Researcher: The target is the cyclophilin TM1367-like domain-containing protein from Nitrososphaerota.

Target sequence: MSLSRIPVRIEVEGVGSFEGELIRFYAPMTVRALLNMLPIGGAIALWDYAIYFQIELSRGAEKIVRRIKPGDILYWPPGSCIALAFSEASPPAQMVKIGEYKGDYERLRGARAGARIRISKL

Starting nanobody: QVQLVESGGGLVQAGGSLRLSCAASGFTVRFYVMGWYRQAPGKQRELVAAITSPGYTNYGDSVKGRFTISRGNAKNTVYLQMNSLSVEDTAVYYCARLEPGLGSKKITFDVEYWGQGTQVTVSS

Structure prediction before any mutation:
Amino acid sequence: MSLSRIPVRIEVEGVGSFEGELIRFYAPMTVRALLNMLPIGGAIALWDYAIYFQIELSRGAEKIVRRIKPGDILYWPPGSCIALAFSEASPPAQMVKIGEYKGDYERLRGARAGARIRISKL
Amino acid sequence: QVQLVESGGGLVQAGGSLRLSCAASGFTVRFYVMGWYRQAPGKQRELVAAITSPGYTNYGDSVKGRFTISRGNAKNTVYLQMNSLSVEDTAVYYCARLEPGLGSKKITFDVEYWGQGTQVTVSS
Repeated sequence: MSLSRIPVRIEVEGVGSFEGELIRFYAPMTVRALLNMLPIGGAIALWDYAIYFQIELSRGAEKIVRRIKPGDILYWPPGSCIALAFSEASPPAQMVKIGEYKGDYERLRGARAGARIRISKL
Repeated sequence: QVQLVESGGGLVQAGGSLRLSCAASGFTVRFYVMGWYRQAPGKQRELVAAITSPGYTNYGDSVKGRFTISRGNAKNTVYLQMNSLSVEDTAVYYCARLEPGLGSKKITFDVEYWGQGTQVTVSS
């Protein structure tokens, strides 16, 4: 197994499971911190292009993403949020890509605010 | 239970200084966007200052250079240092915890929890 890509399982109430990876290349220090925190989770909220949930991680931005794409796993430092994108979008300031997930992205578009999400190491 | 309790308001002469405190309980301030808002008589509440989780700050134009938002993580408290006060700064000041709002092209911040407010009155 490559230490640069860490497989994770993503479970979202009312939607199902997805598989993904945290990818050190995008944000080495952020991914390292997240690995020490797994499993992470909480109640989701919605943006037009993603679901997100807050975590207890307070880090500044590493390499910022220039465009958000479906399947991105993102960290947004200002609000200490993890986001899973299901649509393409222009990023807000300081958005950081930390990995990717696979599956039917449209299933996440149907998630409801308040549903529980859990991300765990495989 | 999220609680935000402001203190430090009062009467101060123009040109003076005042420091507001917001003691938070039920959550850790360092992981949230925190803000100070104010409401003058007959006006809408307006953002005065905000501090993000990593520590970046933003200010309303009318207070830039005079006010400073900060936090004491050990005391779980957010502060607003107000210098060079004028009559126009008279208002009730509210501490707030902000959440990212939904937007198709940009993130906005909505206030999720408000404090009770503390009155600041600047006399000439």

Modeller: Every structure and binding effect discussed here is predicted by computation, not measured.

Researcher: With each chain numbered sequentially, what does S53G+P100N do to the nanobody?

Modeller: It ranks lower than the start. In CDR2, S53 hydrogen-bonds to target S58, S80 and the P78 backbone, while P100 in CDR3 rests against target W47, Y52 and W76. Losing a hydroxyl or a rigid ring could each hurt, but the variant has no reliable pose to show what happens.

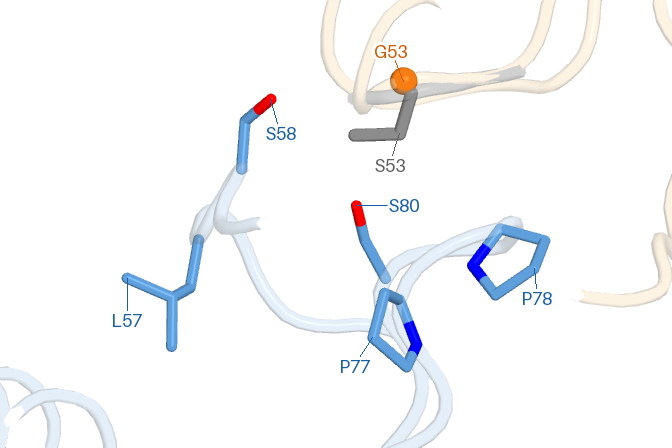
S53G is overlaid on the earlier pose, with the old side chain gray, the new residue orange and target residues, including S58, P78 and S80, blue. Each close-up shows one of several predicted models, with close polar atoms joined by dashes; some don't hold up in repeat predictions, and the text doesn't count them.

Researcher: What about F31K in CDR1?

Modeller: Predicted affinity is lower. F31 lies along the target loop at E56, L57 and S58. The variant cannot be placed with confidence, but a flexible, charged lysine is probably a poor substitute for that broad ring.

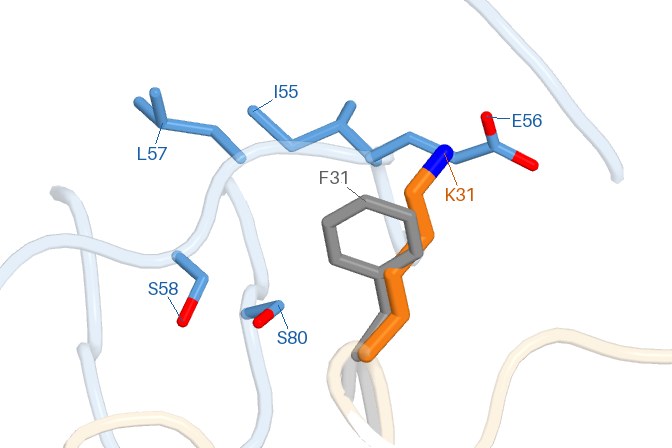
F31K is superimposed on the earlier pose beside target E56, L57 and S58.

Researcher: And P54D in CDR2?

Modeller: The modelled interaction gets much stronger, and this becomes the working design. Proline touches target R59, G60, P77 and P78; aspartate keeps only P77 and P78. CDR3 also shifts: E99 hydrogen-bonds to target Y52, P100 trades packing on target W47 for a backbone hydrogen bond, and L102 meets target W76. Binder F109 leaves that tryptophan, and binder S104 loses its bond to target D48. Removing proline's constraint may let the binder settle differently, though the local contacts don't explain so large a gain.

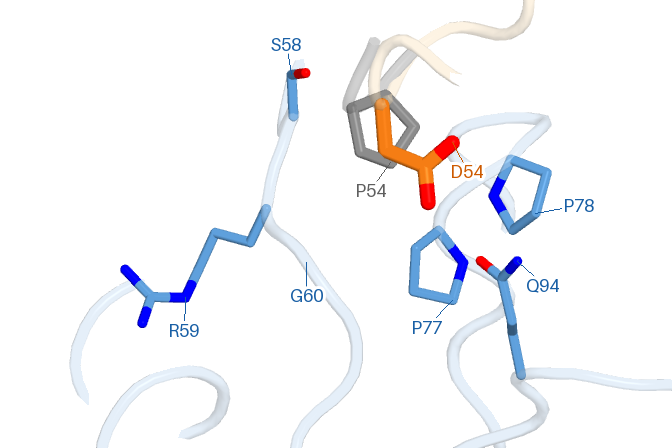
P54D is shown with target R59, G60, P77 and P78.

Researcher: How does S104V fare in CDR3?

Modeller: It scores below the working design. S104 now hydrogen-bonds to the backbone of target S90, whereas valine, lacking a hydroxyl, finds no lasting partner. Binder K105 also lets go of S90, and P100 loses its bond to target W47, suggesting a disturbance along the loop.

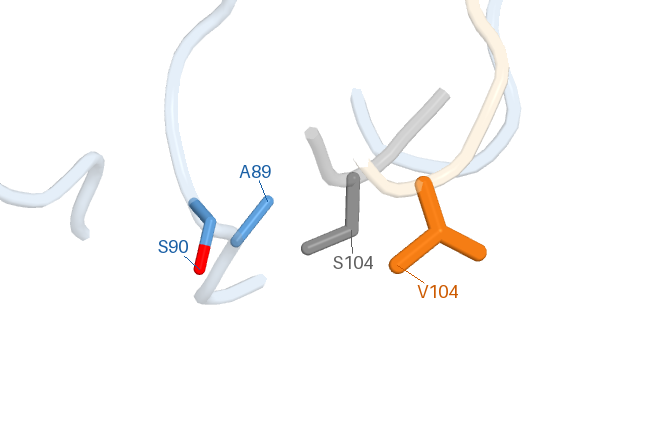
S104V appears beside target A89 and S90.

Researcher: What happens with Y32G+E99Y?

Modeller: The pair is predicted to be strongly deleterious. Glycine removes the CDR1 ring lying against target Q54, and a bulky tyrosine replaces the CDR3 glutamate bonded to target Y52. Either could disrupt contact with these strand residues, but no dependable pose emerges and their effects can't be separated.

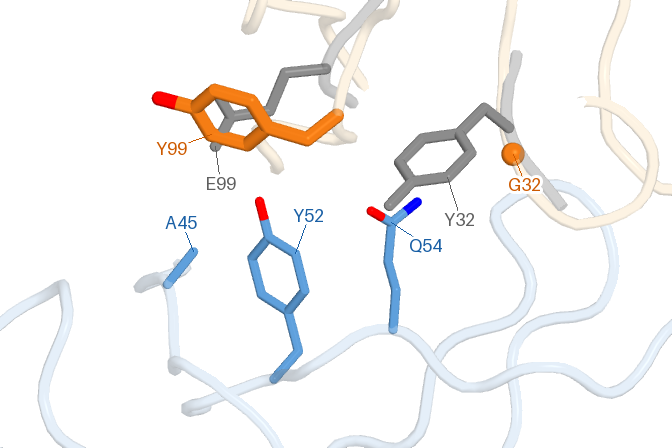
Y32G+E99Y is drawn with target A45, Y52 and Q54.

Researcher: And G101R+G103S, both in CDR3?

Modeller: This ranks higher and is carried forward. G101 only grazes target W47, and arginine makes no consistent contact here. Position 103 stays at the fringe of target D48 and Y49, while binder S104 and K105 lose their bonds to target S90. The contacts don't account for the gain; replacing two glycines might make the loop less floppy.

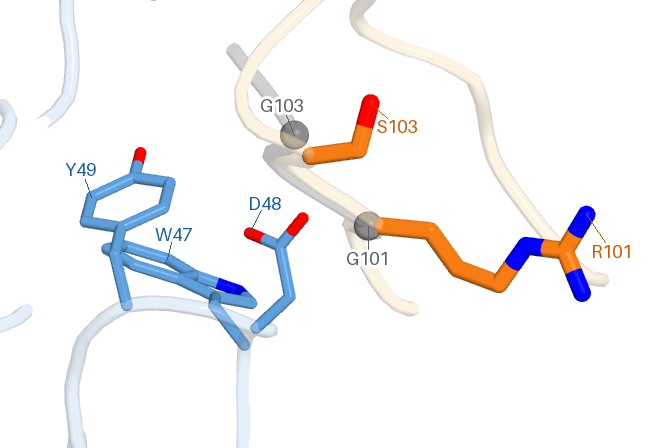
G101R+G103S is shown near target W47, D48 and Y49.

Researcher: What does E99H+P100V do?

Modeller: The modelled interaction gets weaker. Binder E99 hydrogen-bonds to target Y52, while histidine merely brushes Y52 and A45. Valine preserves P100's backbone bonds to target W47 and Y52 and its packing against W76. The missing glutamate bond is the visible difference, but losing proline's rigidity could matter too.

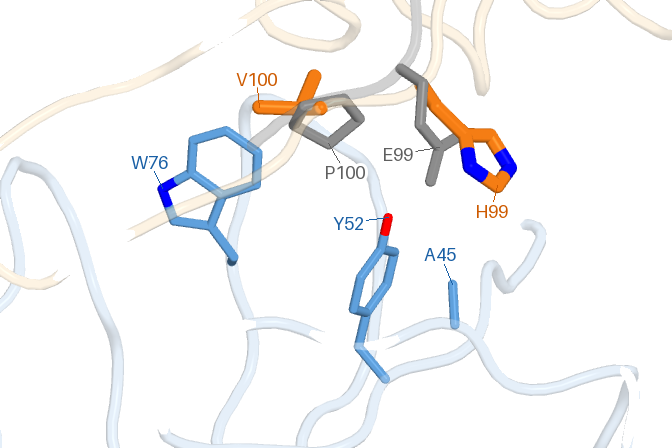
E99H+P100V appears with target A45, Y52 and W76.

Researcher: How about Y56T+S104G?

Modeller: Predicted affinity is higher, so both mutations join the working design. In CDR2, Y56 has no stable partner, and threonine just reaches target Q94. In CDR3, S104 by now only skims the target, whereas glycine makes a backbone hydrogen bond to target Y49. Binder D54 gains a bond to target Q94 and binder S103 to target D48, although contacts with target S58 are lost. Glycine may permit a turn that seats CDR3 better, but this trial alone can't assign credit.

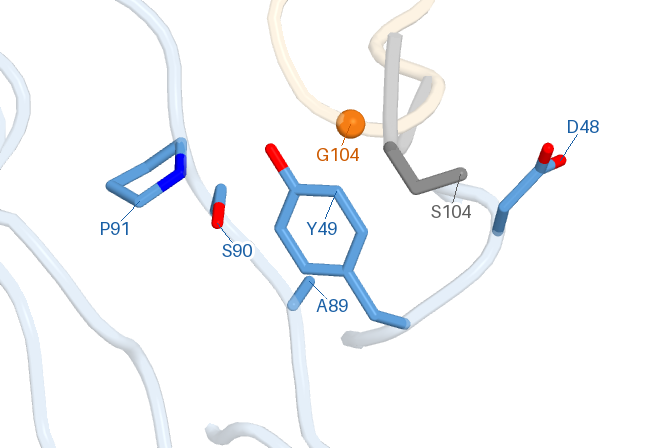
S104G is shown among target D48, Y49, S90 and P91.

Researcher: What is the outcome of S53F+K105L?

Modeller: It scores far below the working design. Binder S53 pairs backbones with target P78 and nestles against S80, a spot probably too tight for phenylalanine. Binder K105 pairs backbones with target S90 and leans on S90 and P91. Without a trustworthy pose, crowding remains a guess, and leucine may contribute.

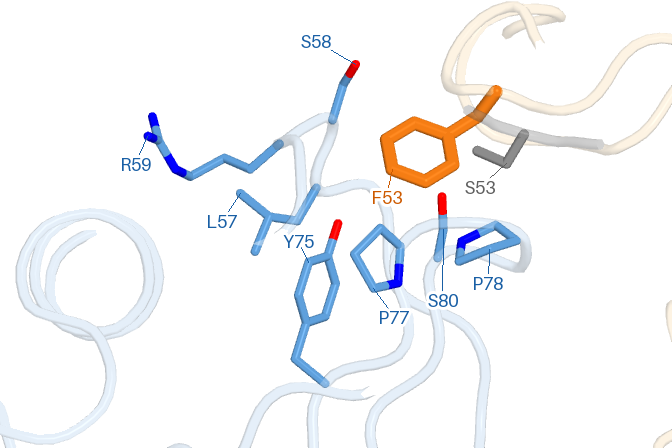
S53F is drawn with target S58, P77, P78 and S80.

Researcher: And S103K+G104I?

Modeller: That ranks lower. Lysine still touches target D48 but loses serine's hydrogen bond, despite the complementary charge. At binder position 104, the backbone bond moves from target Y49 to D48, against which isoleucine also packs, and binder K105 detaches from target S90 and P91. The larger side chains may keep CDR3 from holding both target loops at once.

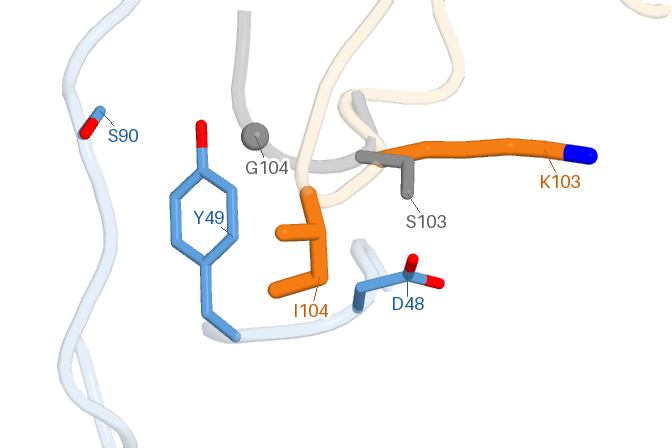
S103K+G104I appears beside target D48, Y49 and S90.

Researcher: What comes of F31G+G104S?

Modeller: Predicted affinity is much lower. F31 covers target E56, L57 and S80, with a backbone bond to Q54, and glycine has no side chain to supply that packing. Serine replaces the glycine bonded to target Y49. Both changes could cost something, and the variant's placement is uncertain.

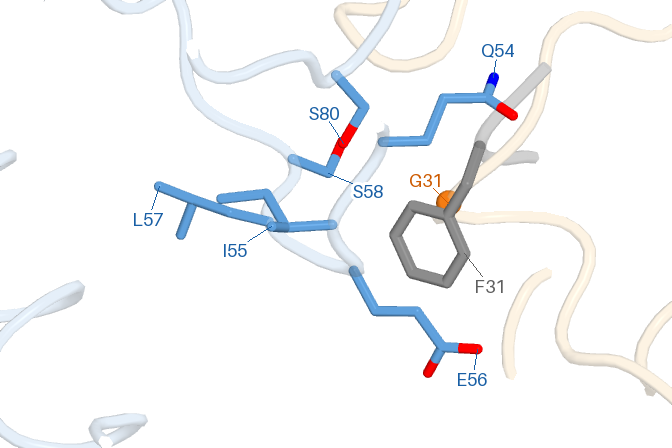
F31G is shown with target Q54, E56, L57 and S80.

Researcher: What about G104S alone?

Modeller: It is predicted to be deleterious. The backbone bond switches from target Y49 to D48. Contacts with target S58 return, but binder F31 leaves target S80, and binder D54 and P100 lose their bonds to target Q94 and W47, respectively. This isolates a preference for glycine at 104, perhaps for its backbone freedom, and suggests that F31G adds to the larger drop in the previous trial.

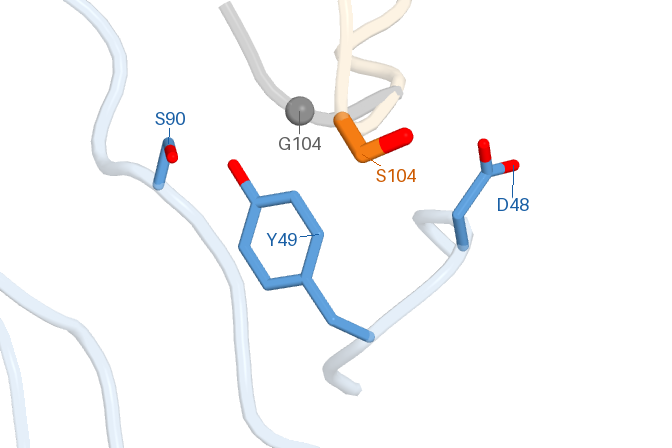
G104S is drawn near target D48, Y49 and S90.

Researcher: How does D54S+K105G compare?

Modeller: It scores below the working design. Serine keeps aspartate's hydrogen bond to target Q94 and its contact with P77, but loses P78. Glycine keeps the backbone bond to target S90 without lysine's packing on S90 and P91. Binder L102 also loses its backbone bond to target D48. The shorter side chains seem to sacrifice useful packing, though neither is tested alone.

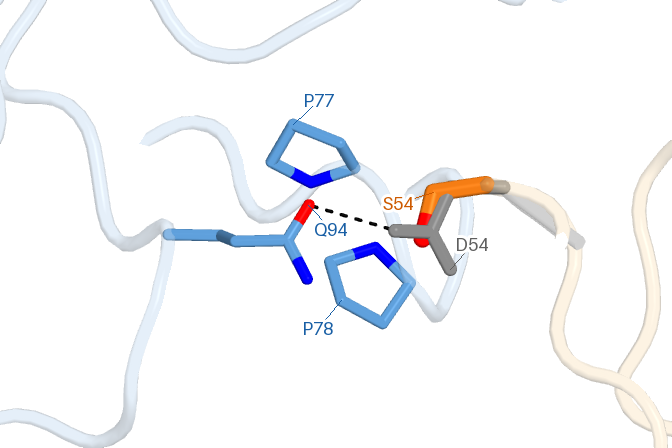
D54S appears with target P77, P78 and Q94.

Researcher: And I107V in CDR3?

Modeller: The mutation is predicted to be neutral, and the working design keeps isoleucine. Both branched, nonpolar side chains sit against target W76 and P92, so the extra carbon appears dispensable.

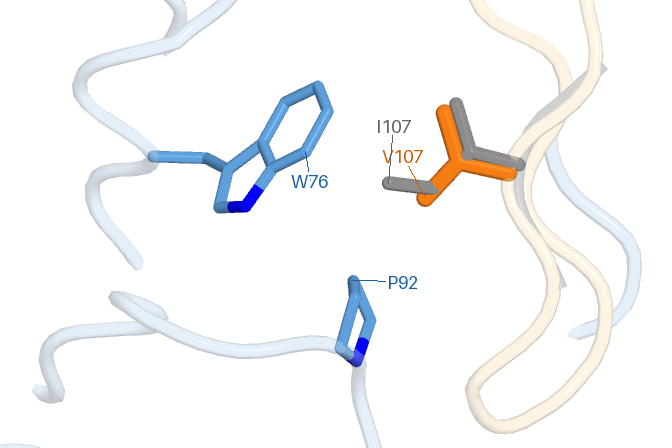
I107V is shown beside target W76 and P92.

Researcher: What does Y32I+L102I change?

Modeller: The modelled interaction gets weaker. Binder Y32 both packs against and hydrogen-bonds to target Q54, which isoleucine hardly reaches. At 102, isoleucine retains leucine's contacts with target W47, Y49, W76 and P92 but loses the backbone bond to D48. Binder D54 and P100 also lose bonds, while others form elsewhere. Shorter reach at 32 or branching near the backbone at 102 could be responsible.

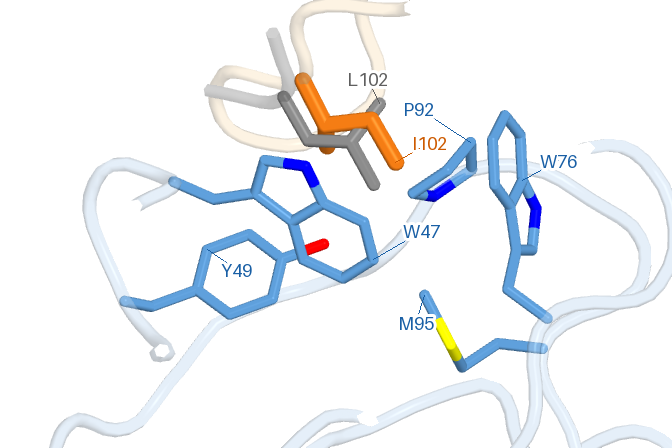
L102I is drawn among target W47, Y49, W76 and P92.

Researcher: And L102W+S103N?

Modeller: It ranks far lower. Tryptophan gives up leucine's contacts with target W47, Y49 and W76, instead lying against P91 and P92 and bonding to the S90 backbone. Asparagine loses serine's hold on target D48, and binder G104 loses its bond to target Y49. The indole may be too large for leucine's niche, though asparagine could share the blame.

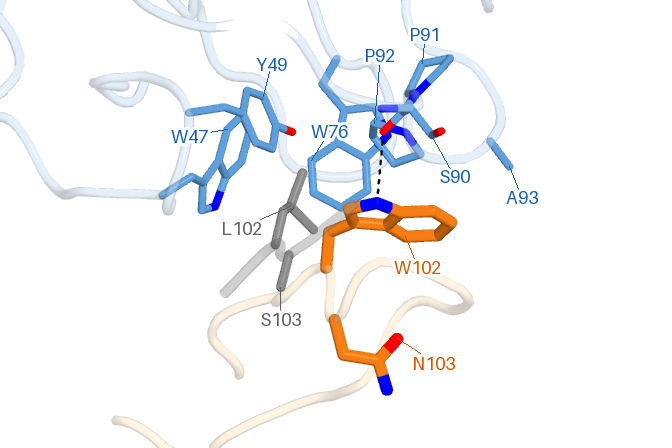
L102W+S103N is shown with target W47, Y49, W76, S90 and P92.

Researcher: Which design ranks highest overall?

Modeller: The one carrying P54D+Y56T+G101R+G103S+S104G, which scores far above the start and has a confidently predicted interface.

Its sequence is: QVQLVESGGGLVQAGGSLRLSCAASGFTVRFYVMGWYRQAPGKQRELVAAITSDGTTNYGDSVKGRFTISRGNAKNTVYLQMNSLSVEDTAVYYCARLEPRLSGKKITFDVEYWGQGTQVTVSS

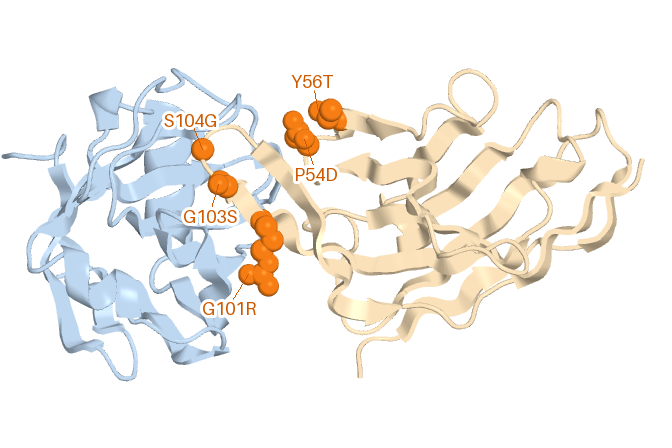
The whole final complex shows the target in pale blue, the binder in pale orange and side chains that differ from the start as orange spheres.

Researcher: So what does this target want from a binder?

Modeller: The predictions favor a CDR3 that brings modestly sized nonpolar residues, P100, L102 and isoleucine or valine at 107, to the target patch of W47, Y49, W76 and P92. Hydrogen bonds surround it: binder S103 to target D48, the G104 backbone to target Y49, and the K105 backbone to target S90. In the final model, binder R101 also reaches the backbone of target L46.

In CDR1, they favor aromatics, with F31 along target E56 and L57 and Y32 on target Q54. In CDR2, they favor a small serine at 53 against target P78 and S80, and aspartate over proline at 54, near target P77 and Q94.

They argue against lysine at binder position 31 and serine or valine in place of G104. Less certainly, since the evidence comes from paired mutations, they disfavor bulk at 53, 102 or 103, replacing E99 or P100, and stripping the side chains from 31, 32 or 105.